The target is Activator of Hsp90 ATPase homologue 1/2-like C-terminal domain-containing protein, possibly just one domain of it. The site spans helices, strands and loops, mixing charged side chains with hydrophobic patches.

Target sequence: MSHDAHFTHAHMVRFDRPLAATPKKVWAVLTDFTRLPGWYGGDSGLEGGEGGVVRLMGGHIRGTVTHWQPPRKLSYSWNVFGTNDERSPYPESYLTLELSPQGDGTMLALTHLPVLEPFEKVNAMGWHTFLDMVEAAVTGAPVEPREVYMKRNAERYGVDLNNMPR

Starting minibinder, 90 residues: GFTNKLAVKFINMLIEDPIKGIEAYLDYLDKMKDEVESSAGRMYRAIERALKRKGVKFEDAAEKIKTDKAFMAAVRVSVVDVLVHHMLYE

Structure prediction before any mutation:
């Protein structure tokens, strides 16, 4: 067996989502301390600026802001923690959100990498669900509970909620 | 243990009737609270912590959700956070 490097591949998930709201309005939903719980879930917060603390969904996701250019670009790291407050073996990943004007609205580009191959569909389901909630929030539509969107998006991406990858 | 099938069952109950779904889940967790090393025991403590941050004791949550819409919505979010986390990582 060679001790030389082997080349392989990393996966990412990408969404390009047009939103009927200005970049400033979309930015507020994505970053405002009072708005984050409405789509990420309870006990979610983000400190603006590079180096800011990210703590989402009751602390099961924790990270650090790595880019902060309002109202255009936001990136932060993504680390999974268990309910026992221990860091999981899942690798650190990075979420990037980019907003560009599109007519009177915004094109939102979401990138999350790396994505482990067995979790590609689950990641797509999860981000599609959060983006459905963000869209409702920015357009003034009622934001339905996360699980309503999640069940629909599980079907969309072929995710068996009874038997998800681990 | 606590299975993904059971988690999906509670999620379906929440979609159908959020008050009944929350009541059923909280009742299940309360019966399991002394099983400290089980998934359900850990879930109990996670929900208890979320309720304490809102100033509400675990035993009072089921009645409060019936009369406080904003509180019910917040509890629903916490319940879904815990259930989905379990389905993904536990």
């Amino acid at each position: 067996m060679s001790h030389d490097a082997h080349f392989t591949h990393a996966h990412m998930v990408r969404f390009d989502r047009p939103l009927a709201a200005t970049p400033k309005k979309v930015w507020a939903v994505l970053t405002d301390f009072t708005r984050l719980p409405g789509w990420y879930g309870g006990d979610s917060g983000l400190e603006g600026g590079e180096g800011g603390v990210v703590r989402l969904m009751g602390g099961h996701i924790r990270g650090t802001v790595t880019h902060w250019q309002p109202p255009r670009k936001l990136s932060y790291s993504w680390n999974v923690f268990g309910t026992n407050d221990e860091r999981s073996p899942y690798p650190e990943s990075y979420l990037t959100l980019e907003l560009s004007p599109q007519g009177d609205g915004t094109m939102l580009a979401l990138t999350h990498l790396p994505v482990l191959e067995p979790f590609e569909k689950v990641n797509a389901m999860g981000w599609h669900t959060f983006l459905d909630m963000v869209e409702a929030a920015v357009t003034g539509a009622p934001v339905e509970p996360r699980e309503v969107y999640m069940k629909r998006n599980a079907e969309r991406y072929g995710v068996d909620l009874n038997n998800m990858p681990r | 243990g606590f299975t993904n099938k059971l988690a999906v069952k509670f999620i379906n109950m929440l979609i159908e009737d959020p008050i009944k779904g929350i009541e059923a889940y909280l009742d299940y967790l309360d019966k399991m609270k002394d099983e400290v090393e089980s998934s359900a025991g850990r879930m109990y403590r996670a929900i208890e912590r979320a309720l304490k941050r809102k100033g509400v004791k675990f035993e009072d949550a089921a009645e409060k959700i019936k009369t406080d819409k904003a509180f019910m919505a917040a509890v629903r979010v916490s319940v879904v956070d815990v259930l989905v986390h379990h389905m993904l990582y536990e």

The binder meets the site mainly through helices 1 and 5, with some contact from helix 3. All structures and binding effects here are computed predictions, with no experiments behind them. Each design is compared with its parent, the best design up to that point, and every change is in the binder.

## Design 1: Positions 8, 80 and 90

V8L+V80R+E90Q ranks far worse, with no reliable bound pose. In the parent, Val8 rests against target Leu161 and Asn162, Val80 against target Arg146 and Glu147, and the Glu90 backbone hydrogen-bonds to target Arg166. A long, positive arginine beside the target's Arg146 may cause crowding and repulsion, but the three effects cannot be separated.

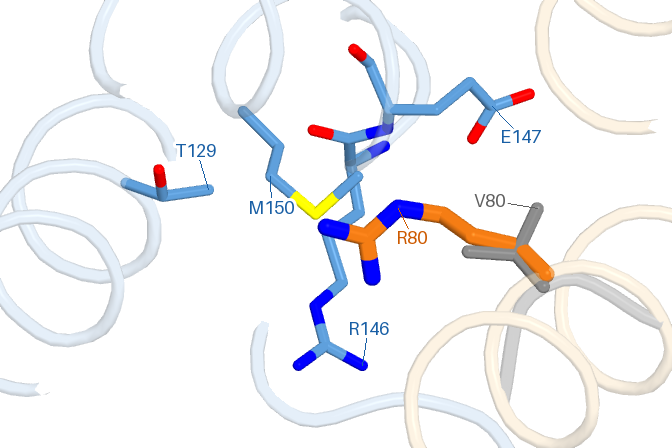
V80R overlaid on the parent's pose, with the old side chain gray, the new one orange, and target residues including Arg146 and Glu147 blue. These views use one predicted model apiece and draw its polar contacts as dashes; the description keeps to bonds found in a majority of the models.

## Design 2: Positions 43, 76 and 78

M43Q+R76Q+S78D is predicted to bind much more tightly and becomes the parent. Binder Gln76 keeps arginine's contact with target Pro145 and replaces its salt bridge to target Glu147 with a hydrogen bond. Binder Asp78 now grazes target Gly42, while position 43 makes no lasting contact either way. These contacts do not explain so large a gain, and no single change can take the credit.

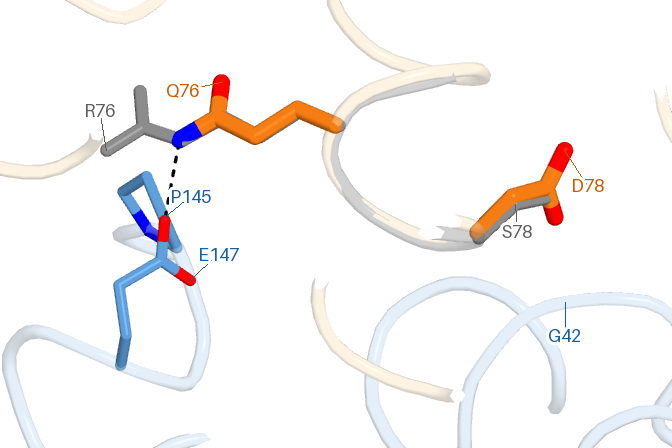
R76Q and S78D with target Gly42, Pro145 and Glu147.

## Design 3: Positions 76, 77 and 84

With Q76F+V77T+V84E, the binder ranks far worse and cannot be placed reliably. Phenylalanine cannot make Gln76's hydrogen bond to target Glu147, and threonine adds polarity where Val77 meets target Gly41. Glutamate puts a charge where Val84 lies against target Arg146 and Met150. Burying a charge is generally costly, though any of these changes could contribute.

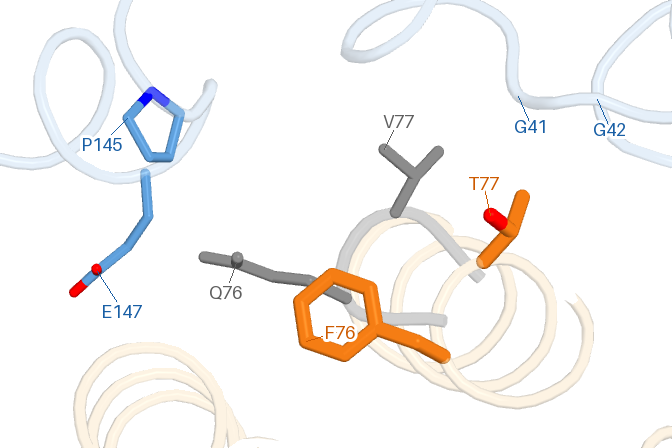
V77T and Q76F near target Gly41, Pro145 and Glu147.

## Design 4: Position 5

K5A is predicted to bind more weakly, so the lysine stays. Both side chains only brush target Asn162, leaving the loss unexplained by contacts.

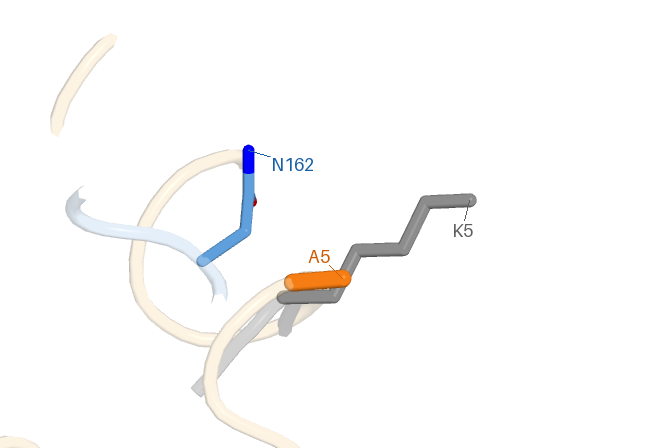
K5A beside target Asn162.

## Design 5: Positions 11, 77 and 80

I11V+V77T+V80R ranks far worse and yields no convincing complex. The parent's Ile11 lies against target Glu147 and Met150, which the shorter valine may reach less well. V77T and V80R again alter the valines facing target Gly41 and Arg146. Each has now appeared in two poor combinations, which raises suspicion without isolating either.

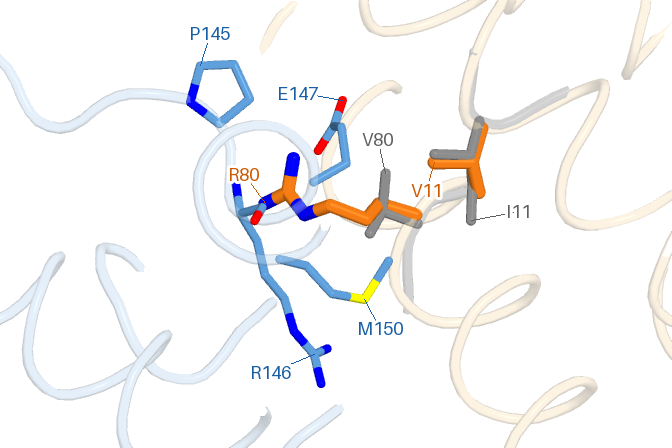
V80R and I11V overlaid on the parent's pose, near target Arg146, Glu147 and Met150.

## Design 6: Position 15

On its own, I15K ranks far worse, leaving the pose uncertain. Binder Ile15, on helix 1, nestles against target Glu147 and Lys151. Charged residues have hydrocarbon stems that a hydrophobic partner can cover. Lysine probably covers them less well, and it may also repel the target's Lys151.

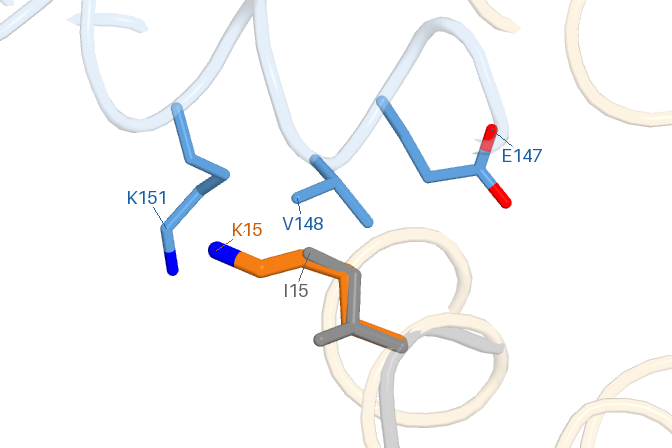
I15K overlaid on the parent's pose, with target Glu147, Val148 and Lys151.

## Design 7: Positions 42, 53 and 89

Much weaker binding is predicted for R42F+R53I+Y89N, which has no dependable pose. The parent's Arg42 only skims target Thr83, but its Arg53 forms a salt bridge with target Asp43, and its Tyr89 lies against target Val80 and Tyr90. Losing the charge pair or the aromatic ring could plausibly account for the drop.

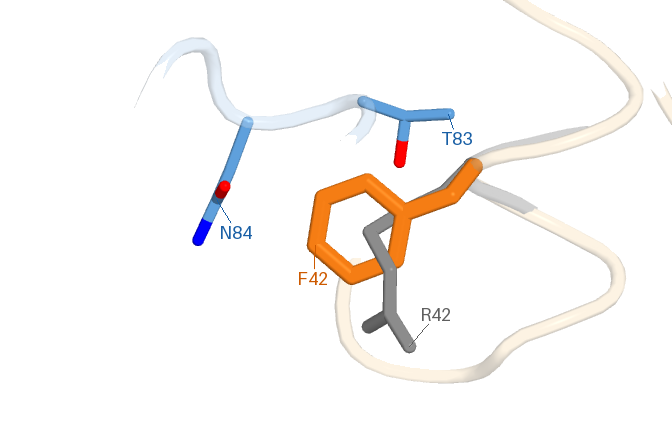
R42F overlaid on the parent's pose, near target Thr83 and Asn84.

## Design 8: Position 85

The single change H85N ranks far worse, and no reliable complex emerges. In the parent, His85 on helix 5 leans on target His60 and hydrogen-bonds to the backbone of target Phe81. Asparagine can also form hydrogen bonds, so histidine's ring and longer reach seem to matter.

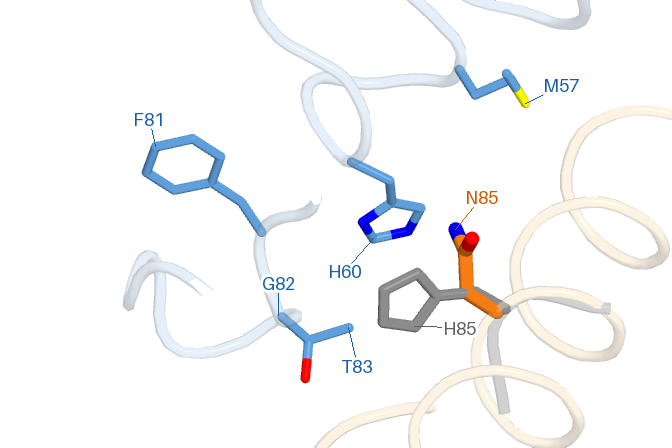
H85N overlaid on the parent's pose, with target His60, Phe81 and Gly82.

## Design 9: Positions 11, 53 and 84

I11R+R53L+V84Y ranks far worse, without a trustworthy pose. Leucine cannot keep the salt bridge to target Asp43. Arginine and tyrosine add bulk where the parent's Ile11 and Val84 both meet target Met150. Crowding and lost charge pairing are reasonable explanations, but this design cannot distinguish them.

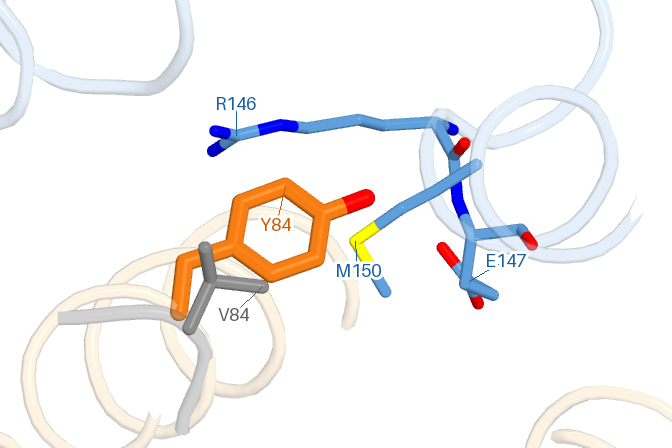
V84Y overlaid on the parent's pose, near target Arg146, Glu147 and Met150.

## Design 10: Position 87

M87S is predicted to bind much more weakly, and its placement is uncertain. Binder Met87 reaches from helix 5 to target Leu161. Small, polar serine probably leaves that hydrophobic side chain uncovered.

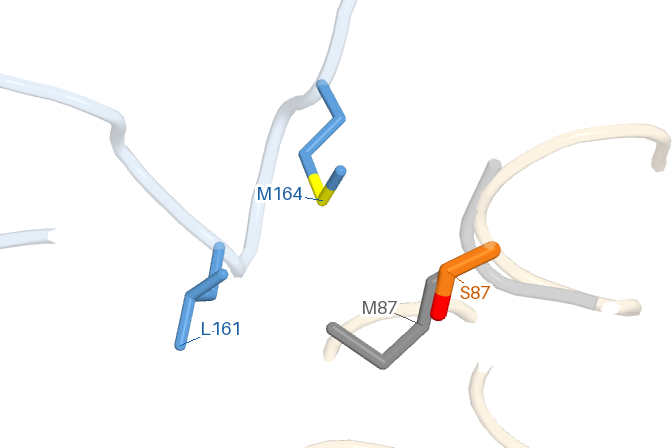
M87S overlaid on the parent's pose, with target Leu161 and Met164.

## Design 11: Position 12

N12D ranks better and is carried forward. The hydrogen bond from binder Asn12 to target Lys151 becomes a salt bridge. Aspartate adds a complementary charge with almost no difference in shape, which likely explains the gain. Elsewhere on helix 1, Asn4 picks up a hydrogen bond to target Arg166.

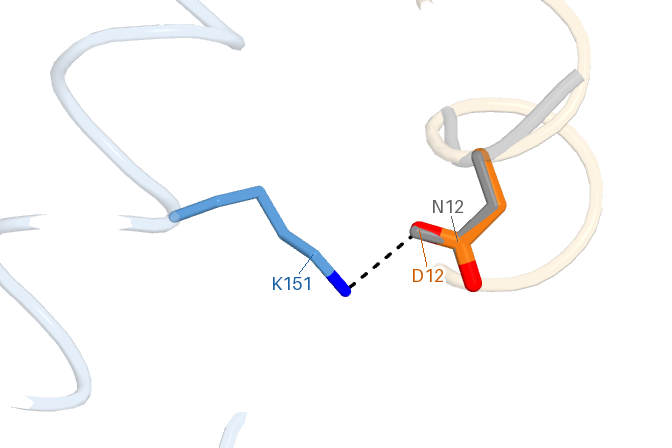
N12D beside target Lys151.

## Design 12: Positions 12, 73 and 74

Weaker binding is predicted for D12N+A73K+A74G. The salt bridge to target Lys151 reverts to a hydrogen bond, while binder positions 73 and 74 have no persistent target contact before or after. The reversal fits design 11, although glycine may also loosen helix 5.

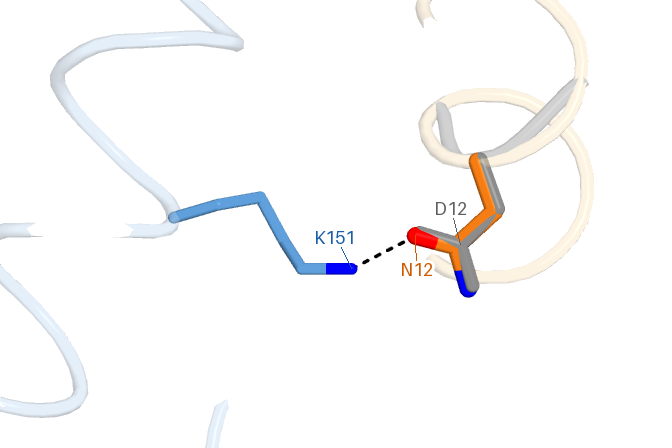
D12N beside target Lys151.

## Design 13: Position 12

D12V ranks far worse, with no credible pose. Valine offers target Lys151 neither aspartate's salt bridge nor asparagine's hydrogen bond. Its branched side chain is also a mediocre fit for helices, which may add to the loss.

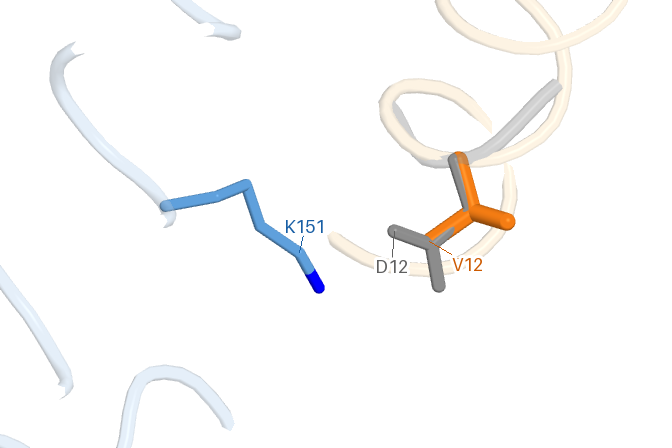
D12V overlaid on the parent's pose, beside target Lys151.

## Design 14: Positions 5, 12 and 77

The combination K5R+D12A+V77E ranks far worse and cannot be positioned with confidence. Alanine removes the charge paired with target Lys151, while arginine replaces a lysine now resting on target Asn162. Glutamate introduces charge where binder Val77 sits against target Gly41. The result fits the importance of binder Asp12, but the other changes may share the blame.

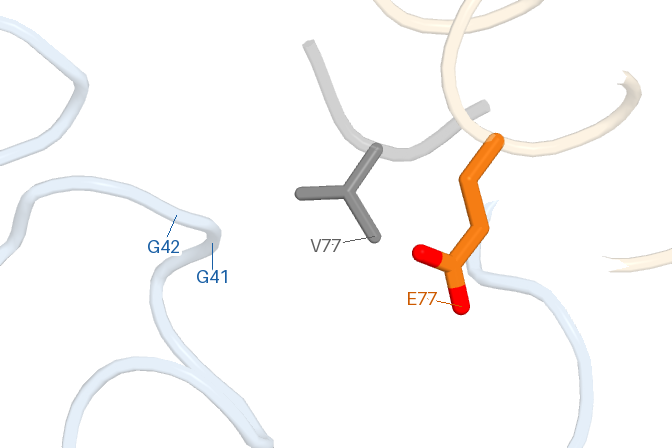
V77E near target Gly41 and Gly42.

## Design 15: Position 88

L88I is predicted to bind more tightly, making this design the parent. Leucine at this helix 5 position contacts target Met164, whereas isoleucine contacts target Val122. The two are equal in size and both hydrophobic, so branching nearer the backbone presumably gives a better fit.

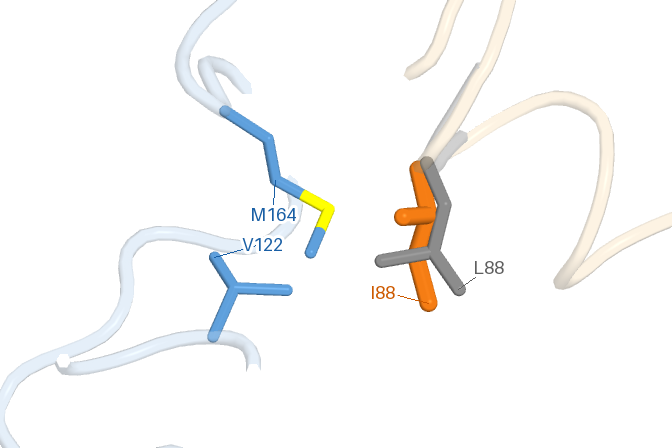
L88I with target Val122 and Met164.

## Design 16: Position 16

E16D ranks about the same and is not kept. Neither side chain holds a contact with the target, and the charge is preserved, consistent with the lack of effect.

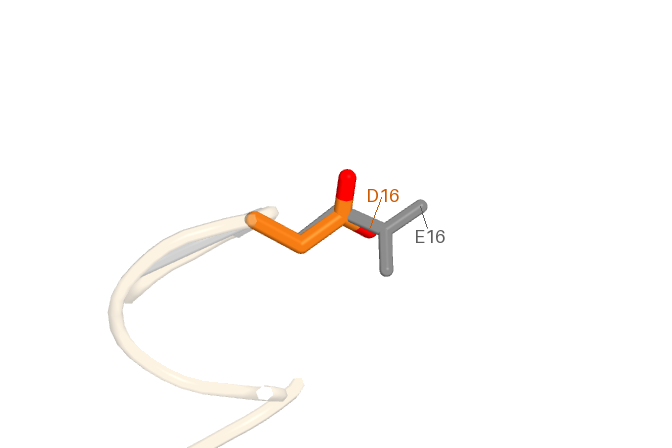
E16D, with no target residue close enough to draw.

## Design 17: Positions 4, 81 and 90

Predicted binding is essentially unchanged by N4D+D81G+E90Q, so the parent stays. Binder Asp4 turns a hydrogen bond with target Arg166 into a salt bridge, and bonds to the target backbone at Met164 instead of Leu161. Gly81 gives up Asp81's salt bridge to target Arg146, hydrogen bond to target Gly42, and packing against target Gly41 and Met57.

Binder Gln90 rests against target Arg166, which now bonds to the binder backbone at Met87 instead of position 90. Binder Val77 gains contact with target Pro37 and Gly38, Gln76 loses target Pro145, and Asp78 no longer sits near the like-charged target Asp43. Gains and losses may cancel, so this does not show that Asp81 is dispensable.

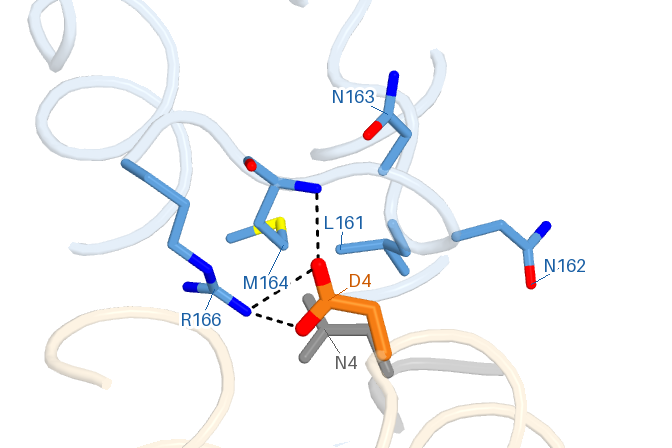
N4D with target Leu161, Asn162, Met164 and Arg166.

## What the predictions favor

The best overall is design 15, which carries N12D+M43Q+R76Q+S78D+L88I. It ranks far better than the start, and its interface is predicted with confidence.

Final sequence: GFTNKLAVKFIDMLIEDPIKGIEAYLDYLDKMKDEVESSAGRQYRAIERALKRKGVKFEDAAEKIKTDKAFMAAVQVDVVDVLVHHMIYE

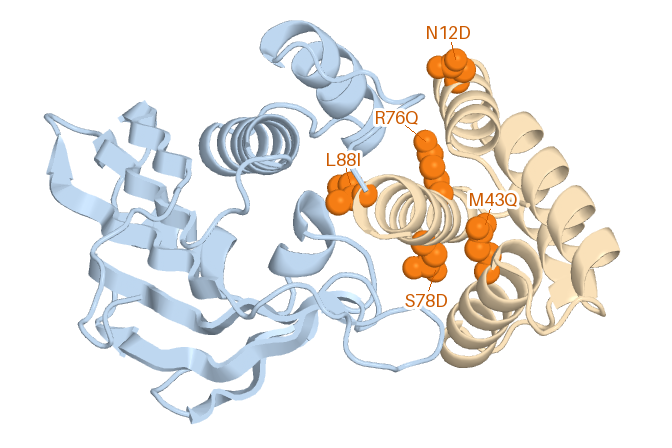
The final complex, with the target pale blue, the binder pale orange, and side chains that differ from the start as orange spheres.

Single changes give the clearest guidance. On binder helix 1, the predictions favor aspartate at 12 to pair with target Lys151, a hydrophobic residue at 15 beside it, and lysine over alanine at 5. On helix 5, they favor histidine at 85 against target His60 and Phe81, a long hydrophobic side chain at 87 for target Leu161, and isoleucine at 88 for target Val122.

Evidence from combined changes is less specific. It supports keeping the binder's Gln43, Gln76 and Asp78 together, along with compact hydrophobic residues at 11, 77, 80 and 84, an aromatic ring at 89, and Arg53 opposite target Asp43. The predictions argue against adding charge or bulk at those compact hydrophobic positions, shortening the side chains at 85 and 87, or leaving target Lys151 without a polar partner.